# Side-chain substitutions in a minibinder against a PUA domain-containing protein

The target is a PUA domain-containing protein from Nanoarchaeota.

Target sequence: MKSLDKKSRKNLIEILKNNYKIECEKLKNENIFLDEENNIYIYNNIPIAFIKDNKIYPTIFLINECETNMNYIKVNIGAKEKILNGADVFRPGIIEFSDFKKDEIILIISEDDKLLAIGRALYDSNDAIKMEKGKIIENIHYYGDKITKYYLNKIKN

Starting binder sequence: VSYSLDVEIKDPNFSVEAVFLDPKGTFVIILSDKARGRDRTVLLDVKDIKAREEAGEAEDGWLPLSIIDSESEEDSEGDEEVEVGRYRLKESNQ

Computed backbone of the complex, before any changes:
Amino acid sequence: MKSLDKKSRKNLIEILKNNYKIECEKLKNENIFLDEENNIYIYNNIPIAFIKDNKIYPTIFLINECETNMNYIKVNIGAKEKILNGADVFRPGIIEFSDFKKDEIILIISEDDKLLAIGRALYDSNDAIKMEKGKIIENIHYYGDKITKYYLNKIKN
Amino acid sequence: VSYSLDVEIKDPNFSVEAVFLDPKGTFVIILSDKARGRDRTVLLDVKDIKAREEAGEAEDGWLPLSIIDSESEEDSEGDEEVEVGRYRLKESNQ
């Protein structure tokens, strides 16, 4: 595990702000580590970001700690457990859309306002709302996934 | 004030892999589903647990723990709620 220098930390913070609308003042003055084996950025033993397909993504743990203005969908109770099992989000499960574009990373929120996951929009929201079926959001990272288990193993030790 | 969660499993096909409280007051319960060879995640908000306790839904402090058993990613047809155990919120004044 490797501590980020000041330039790398600033770059990560700028990516989170510019690409995901996440603003986290607490990250500016603290050590951030990169687990290069697992491609996970760690702040205070919390995984805050990860690398997948040469892109940096925030974790749901970071999103819960920081101010964000990310777009979202809400899903019904029937879709909630499927998403927490890694399923993609399909049109019949979506009960609310914010205004987002294709390929945008968005929050997947349960009907009872719990953050479940983040995903990549496969359509503009305006197009998706007109659909009656099909896959709308690709599930990228969810509660109970391998990043969640990584975090739980870190706090055990 | 700190919280922890007691979890007891009654269905022998399930076991508790982990219980974690996130910063927003949501317990994340990861269950092993041995019959299906996969994990199940249940989210329980502390505020919702307390509301259910105040509503008198608890028996001896315990509330039923359920999962949604689903066959399809696309639709909810055939989904069923399955009670797999019970849980109890514990509060510490530290």
């Amino acid at each position: 595990m490797k501590s980020l220098d000041k330039k790398s930390r600033k770059n990560l913070i700028e990516i989170l702000k510019n690409n995901y609308k996440i603003e986290c003042e607490k990250l500016k003055n603290e050590n951030i580590f990169l687990d290069e084996e697992n491609n996970i950025y760690i702040y205070n033993n919390i995984p805050i970001a990860f690398i997948k397909d040469n892109k940096i993504y925030p974790t749901i743990f970071l999103i819960n700690e920081c101010e964000t203005n990310m777009n979202y969908i809400k899903v019904n109770i029937g879709a909630k457990e499927k998403i927490l099992n890694g399923a993609d989000v399909f049109r019949p499960g979506i009960i609310e859309f914010s205004d987002f574009k294709k390929d945008e990373i968005i929050l997947i929120i349960s009907e009872d306002d719990k953050l479940l996951a983040i995903g990549r929009a496969l359509y503009d929201s305006n197009d998706a709302i007109k659909m009656e079926k099909g896959k709308i959001i690709e599930n990228i990272h969810y509660y109970g996934d391998k990043i969640t288990k990584y975090y739980l193993n870190k706090i055990k030790n | 004030v700190s919280y922890s969660l007691d979890v007891e499993i009654k269905d022998p096909n399930f076991s508790v892999e982990a219980v974690f409280l996130d910063p927003k007051g949501t317990f994340v319960i990861i269950l092993s589903d041995k019959a299906r060879g996969r994990d199940r995640t249940v989210l329980l908000d502390v505020k919702d647990i307390k509301a259910r306790e105040e509503a008198g839904e608890a028996e001896d402090g315990w509330l039923p723990l359920s999962i949604i058993d689903s066959e399809s990613e696309e639709d909810s047809e055939g989904d069923e709620e399955v009670e797999v155990g019970r849980y109890r919120l514990k509060e510490s004044n530290q």

All structures and effects on binding described here come from computational prediction, not laboratory measurement.

## Round 1: T26E/D39E/D45E

Grafting T26E/D39E/D45E onto the starting binder leaves its predicted grip on the target about the same. Glu39 and Glu45, like the aspartates they replace, form salt bridges with target Lys149 and Lys114, respectively, although position 45 no longer packs against its partner. Binder position 26 only grazes target Lys114 in either form. Both bridges appear to tolerate a longer acid, and the starting design remains the current lead.

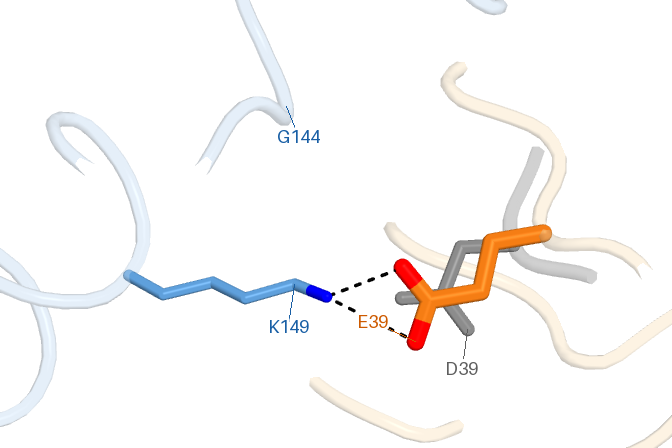
D39E near target Gly144 and Lys149, with the old side chain in gray, the new one in orange and target residues in blue. Each close-up shows one of several predicted models, with close polar atoms joined by dashes; the discussion ignores those that don't recur across predictions.

## Round 2: D22T/E74L

Modeling suggests that, upon D22T/E74L, the binder gains a great deal of affinity. In the binder's second strand, Asp22 gives up a hydrogen bond to target Tyr143, and Thr22 only brushes that residue and target Asn64. Loop residue Glu74 rests on target Phe90, whereas Leu74 finds no stable partner, and neighboring loop contacts also disappear. These losses do not explain the gain, and neither substitution can be credited alone. Both enter the current lead.

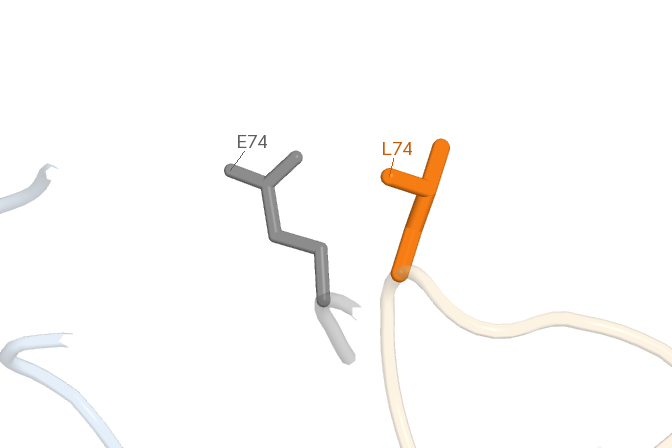
E74L, with the old binder superimposed on the new pose and no target residue near enough to draw.

## Round 3: D11N/S76Y/D79E

Our model estimates that D11N/S76Y/D79E boosts binding. In the binder's loop, Ser76 scarcely reaches target Lys82, but Tyr76 lies against target Gly78, Ala79, Lys82, Phe90, Pro92 and Gly93 and hydrogen-bonds to the Phe90 backbone. A flat ring with a polar tip plausibly suits this glycine-rich surface.

Binder Glu79 adds a hydrogen bond to the backbone of target Gly78, while position 11 stays out of contact. Binder Ser70 and Glu73 now engage target Lys82, and Leu74 settles onto target Phe90. All three substitutions are carried forward.

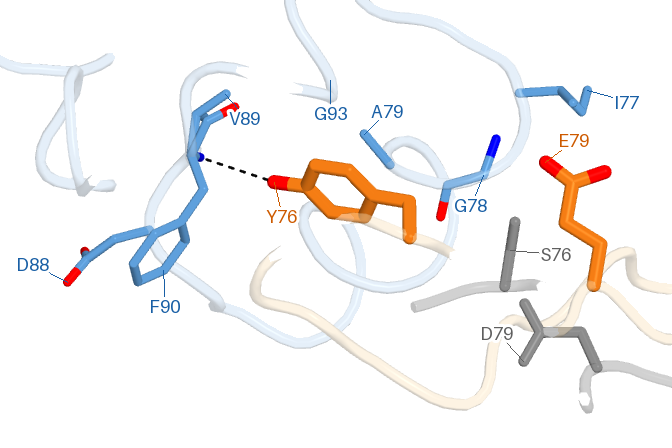
S76Y and D79E beside target residues including Gly78, Ala79, Phe90 and Gly93.

## Round 4: D39Y/S70W/S72Q

Predicted binding strength for the D39Y/S70W/S72Q variant is far lower than for the current lead. Tyr39 packs against target Lys149 but cannot preserve the salt bridge. Trp70 spreads over target Glu81, Lys82 and Asn85, forfeiting the serine's hydrogen bonds with target Gly78 and Lys82, and Gln72 loses a marginal contact. Binder Arg40 also parts from target Glu81. Trading polar pairings for bulk may be the cost, and the variant is set aside.

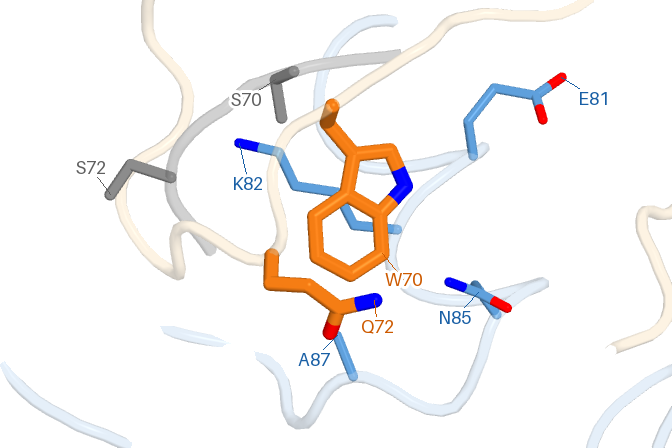
S70W and S72Q near target Glu81, Lys82, Asn85 and Ala87, with the old binder overlaid on the new pose.

## Round 5: A18I

Bearing the A18I substitution, the binder is predicted to bind much less strongly. Both side chains project from the second strand onto the helical target residue Leu152. With isoleucine, however, binder Phe20 leaves target Tyr143, and binder Thr41 loses its packing on target Leu84 and its hydrogen bond to the Tyr143 backbone. The branched side chain probably shifts the sheet against the target, so Ala18 stays.

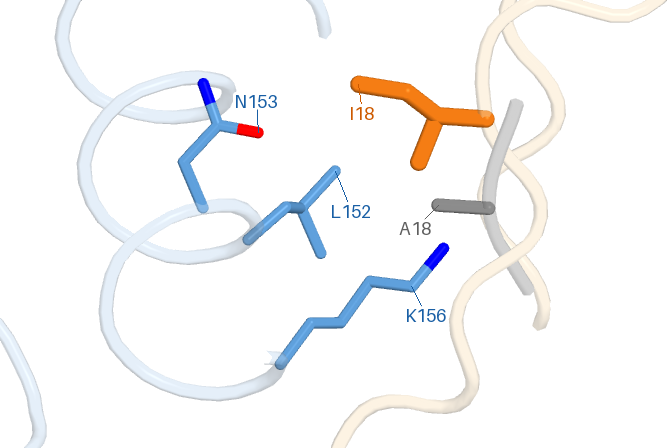
A18I beside target Leu152, Asn153 and Lys156.

## Round 6: V28T/L74M

V28T/L74M likely makes a far looser binder than the current lead, according to the model. Val28, in the third strand, packs on target Tyr143, which the similarly sized but more polar Thr28 hardly contacts. Binder Phe20 also loses target Phe61 and Tyr143. Because Met74 retains the contact with target Phe90, suspicion falls on the threonine, though it is not tested alone. Neither substitution is kept.

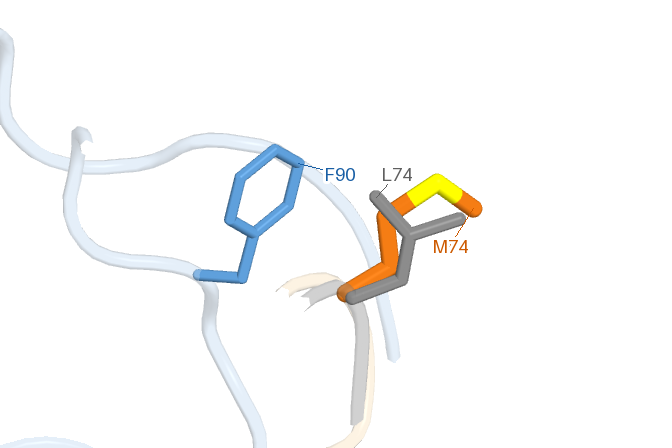
L74M beside target Phe90.

## Round 7: K24R/L43Y/I67L

Grafting K24R/L43Y/I67L onto the current lead greatly loosens its predicted grip. In the lead, binder Lys24 lies against target Asn64, Ile67 against target Glu81, and Leu43 among target Leu84, Lys114 and Tyr143. Tyrosine might crowd that last site, but the model cannot place this variant reliably, so its contacts offer no explanation. The lead is unchanged.

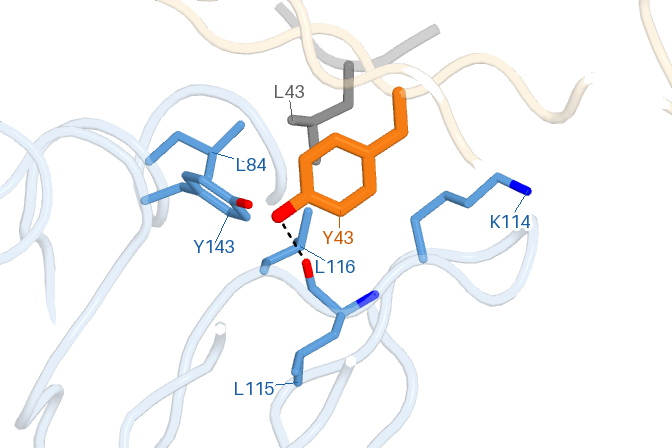
L43Y with target Leu84, Lys114, Leu115, Leu116 and Tyr143.

## Round 8: Y76R

Modeling suggests that, upon Y76R, the binder loses affinity. Arg76 makes no persistent contact, abandoning the tyrosine's packing and its hydrogen bond to the target Phe90 backbone. Binder Leu74 and Asp75 also release target Phe90 and Pro92, respectively. This lone substitution supports the inference that Tyr76 anchors the loop in a way a flexible cation cannot, and the tyrosine is retained.

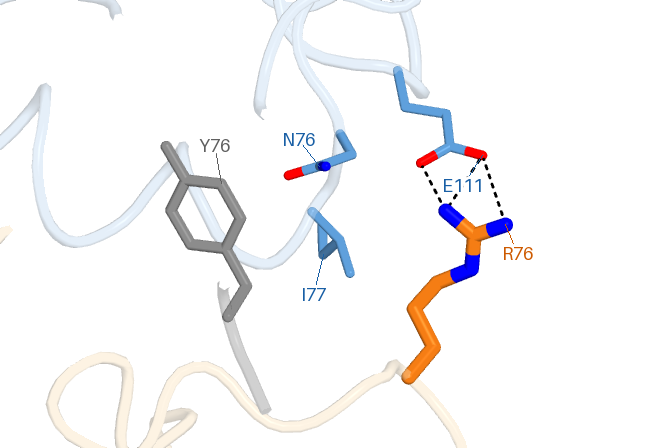
Y76R near target Asn76, Ile77 and Glu111, with the old binder superimposed on the new pose.

## Round 9: L74Y/Y76V

Our model estimates that L74Y/Y76V diminishes binding. Neither new residue holds onto the target, so the packing of both positions on target Phe90 disappears. A new salt bridge between binder Glu79 and target Lys82 does not compensate. Valine is presumably too small to replace the ring, and a tyrosine two positions earlier does not take over its role. The pair is discarded.

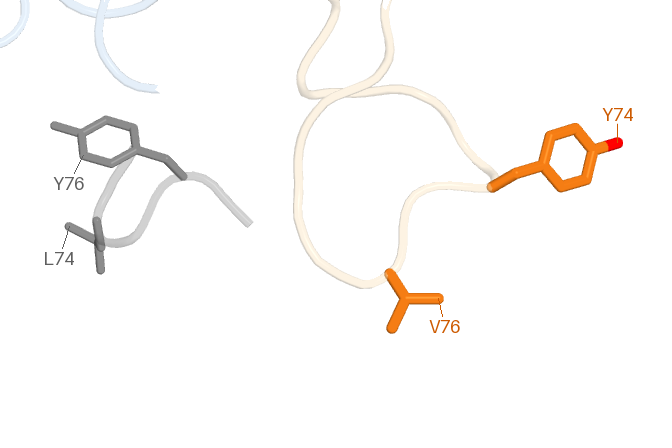
L74Y and Y76V, with the old binder overlaid on the new pose and no target residue within drawing range.

## Round 10: P64V/L74S

Computed binding strength for the P64V/L74S variant is lower than for the current lead. Binder position 64, in the fifth strand, has no lasting target contact in either form. Ser74 still meets target Phe90, but binder Asp75 loses target Pro92. Either reduced nonpolar surface or the removal of proline's backbone restraint could be responsible, and neither substitution is adopted.

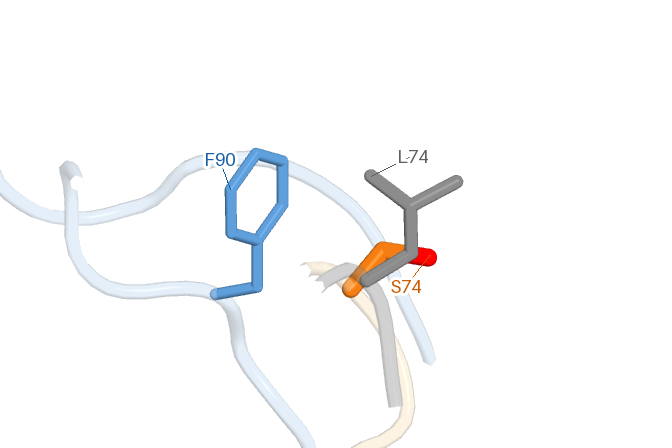
L74S next to target Phe90.

## Round 11: L74W

Bearing the L74W substitution, the binder is expected to bind less strongly. Tryptophan packs on target Phe90 just as leucine does, so the contacts leave the decline unexplained. An aromatic partner on the target does not guarantee that an aromatic side chain helps, and Leu74 remains.

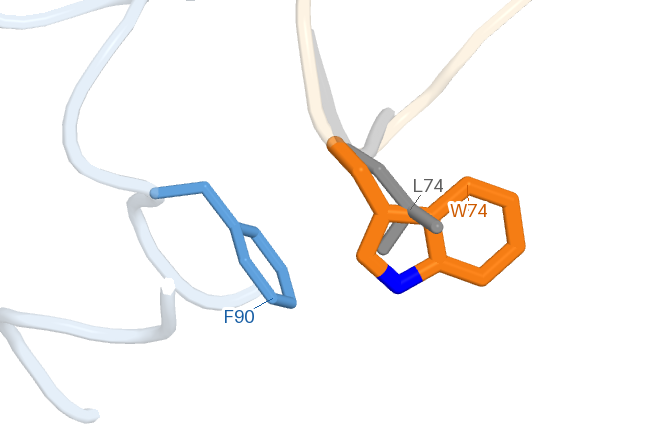
L74W next to target Phe90.

## Round 12: L43V/E73A

L43V/E73A likely makes a much looser binder than the current lead, by the model's estimate. In the fourth strand, the shorter Val43 keeps target Leu84 and Lys114 but no longer reaches target Tyr143. Ala73 only skims target Lys82, against which the glutamate packs, and binder Tyr76 loses its hold on target Phe90. These truncations seem to weaken separate parts of the interface, and both are dropped.

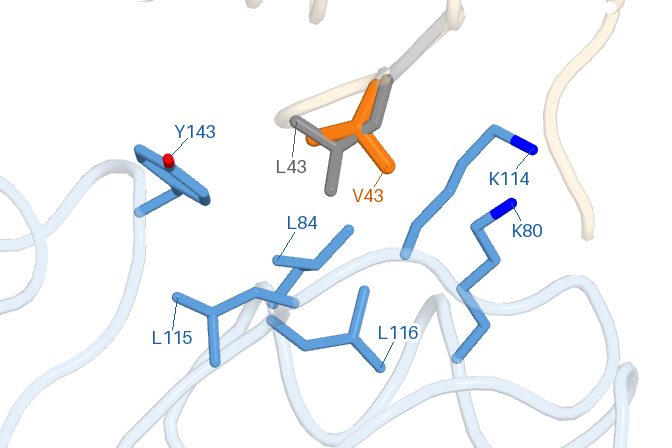
L43V with target residues including Leu84, Lys114 and Tyr143.

## Round 13: R40K/I67L

Grafting R40K/I67L onto the current lead sharply loosens its modeled grip. Binder Arg40 forms a salt bridge with target Glu81, and Ile67 packs against the same residue, but both replacements make only glancing contact. Binder Ser70 and Glu73 also lose contacts with target Lys82. Arginine's reach and isoleucine's branching may matter beyond charge and hydrophobicity, although their effects cannot be separated. Both original residues stay.

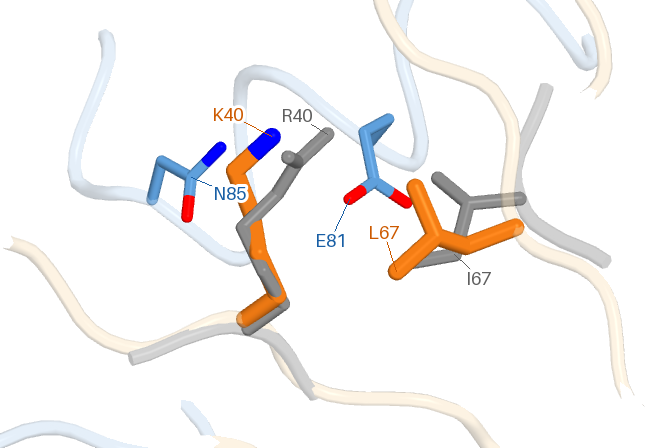
R40K and I67L near target Glu81 and Asn85.

## Round 14: V28I

Modeling suggests that, upon V28I, the binder loses affinity. Ile28 keeps the valine's contact with target Tyr143 and extends to target Thr148. However, binder Phe20 loses target Phe61 and Tyr143, and binder Thr41 loses target Leu84. Together with round 6, this suggests that the site favors both the size and the nonpolar character of valine, which is retained.

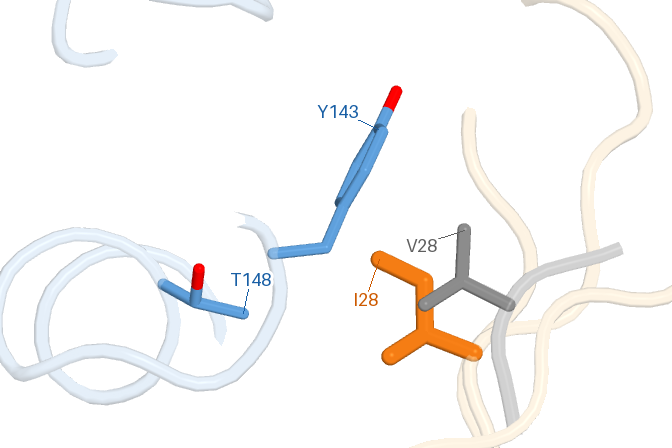
V28I beside target Tyr143 and Thr148.

## Round 15: D69E

Our model estimates that D69E boosts binding. In the fifth strand, Asp69 forms a salt bridge with target Lys82, whereas Glu69 packs against target Glu81 despite their like charges. That exchange looks unfavorable by itself, but binder Arg38 gains a salt bridge with target Glu81, and binder Ser70 now packs on target Gly78. The benefit may therefore be indirect. Glu69 joins the current lead.

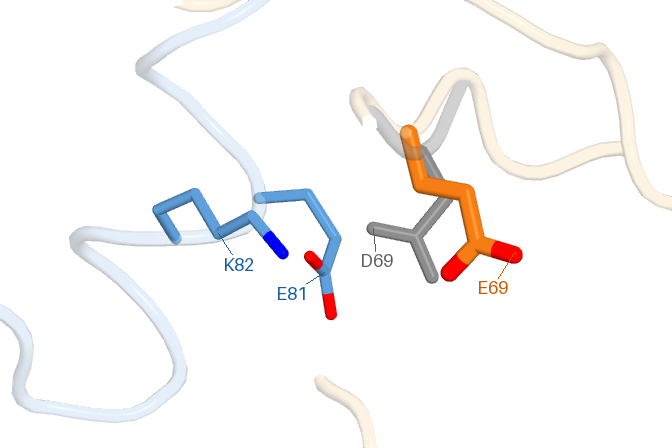
D69E with target Glu81 and Lys82.

## Round 16: K24I/D45P

Predicted binding strength for the K24I/D45P variant is lower than for the current lead. Ile24 still packs on target Asn64 but lacks the lysine's hydrogen bond to the target Ile63 backbone. Pro45 likewise touches target Lys114 without the aspartate's salt bridge, and binder Phe20 slips from target Phe61 and Tyr143. Packing alone apparently cannot replace these polar interactions, so the lead stands.

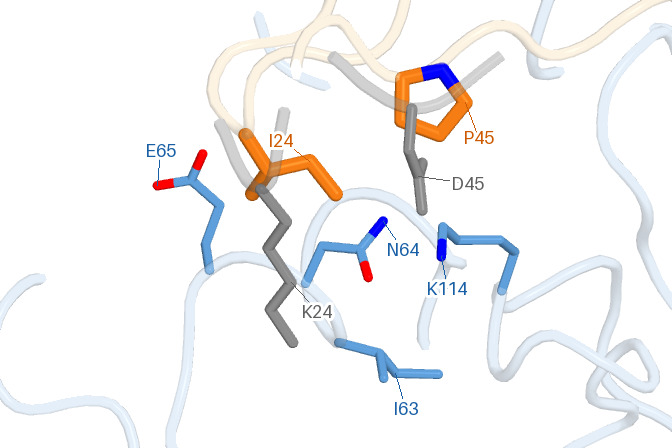
K24I and D45P with target Ile63, Asn64, Glu65 and Lys114.

## What the target favors in a binder

The best design carries D11N/D22T/D69E/E74L/S76Y/D79E. It is predicted to bind far more strongly than the starting design, through a confidently modeled interface.

Final binder sequence: VSYSLDVEIKNPNFSVEAVFLTPKGTFVIILSDKARGRDRTVLLDVKDIKAREEAGEAEDGWLPLSIIESESELDYEGEEEVEVGRYRLKESNQ

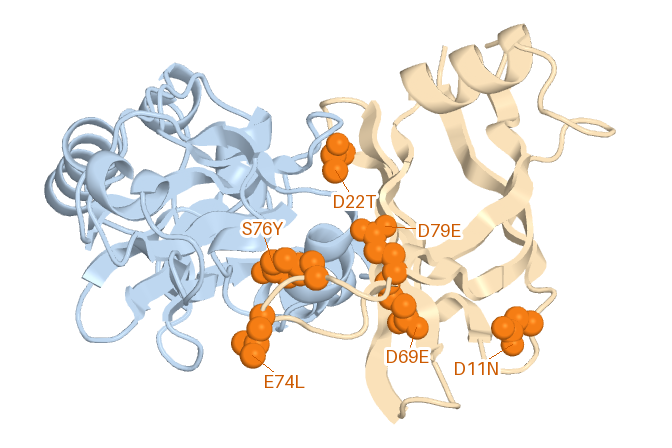
The final complex, with the target in pale blue, the binder in pale orange and side chains that differ from the start as orange spheres.

The predictions favor a closely fitted, largely nonpolar sheet against target Phe61, Leu84, Tyr143 and Leu152. The binder supplies a small Ala18, an aromatic Phe20, Val28, Thr41 and Leu43. Enlarging position 18 or 28 is disfavored, as are the combinations that alter Leu43.

Around this core, the models favor acids at binder positions 39 and 45 for target Lys149 and Lys114, and Arg38 and Arg40 for target Glu81, with Ile67 and Glu69 packed alongside. Binder Lys24, Ser70 and Glu79 add hydrogen bonds to the target backbone, although support for these polar positions comes mostly from combined substitutions.

In the binder's loop, the predictions favor Tyr76 on the surface spanning target Gly78, Phe90 and Pro92, with Leu74 beside it. They argue against removing that tyrosine, adding bulk where the fit is already close, or exchanging salt bridges and hydrogen bonds for packing alone at binder positions 24, 39, 45 and 70.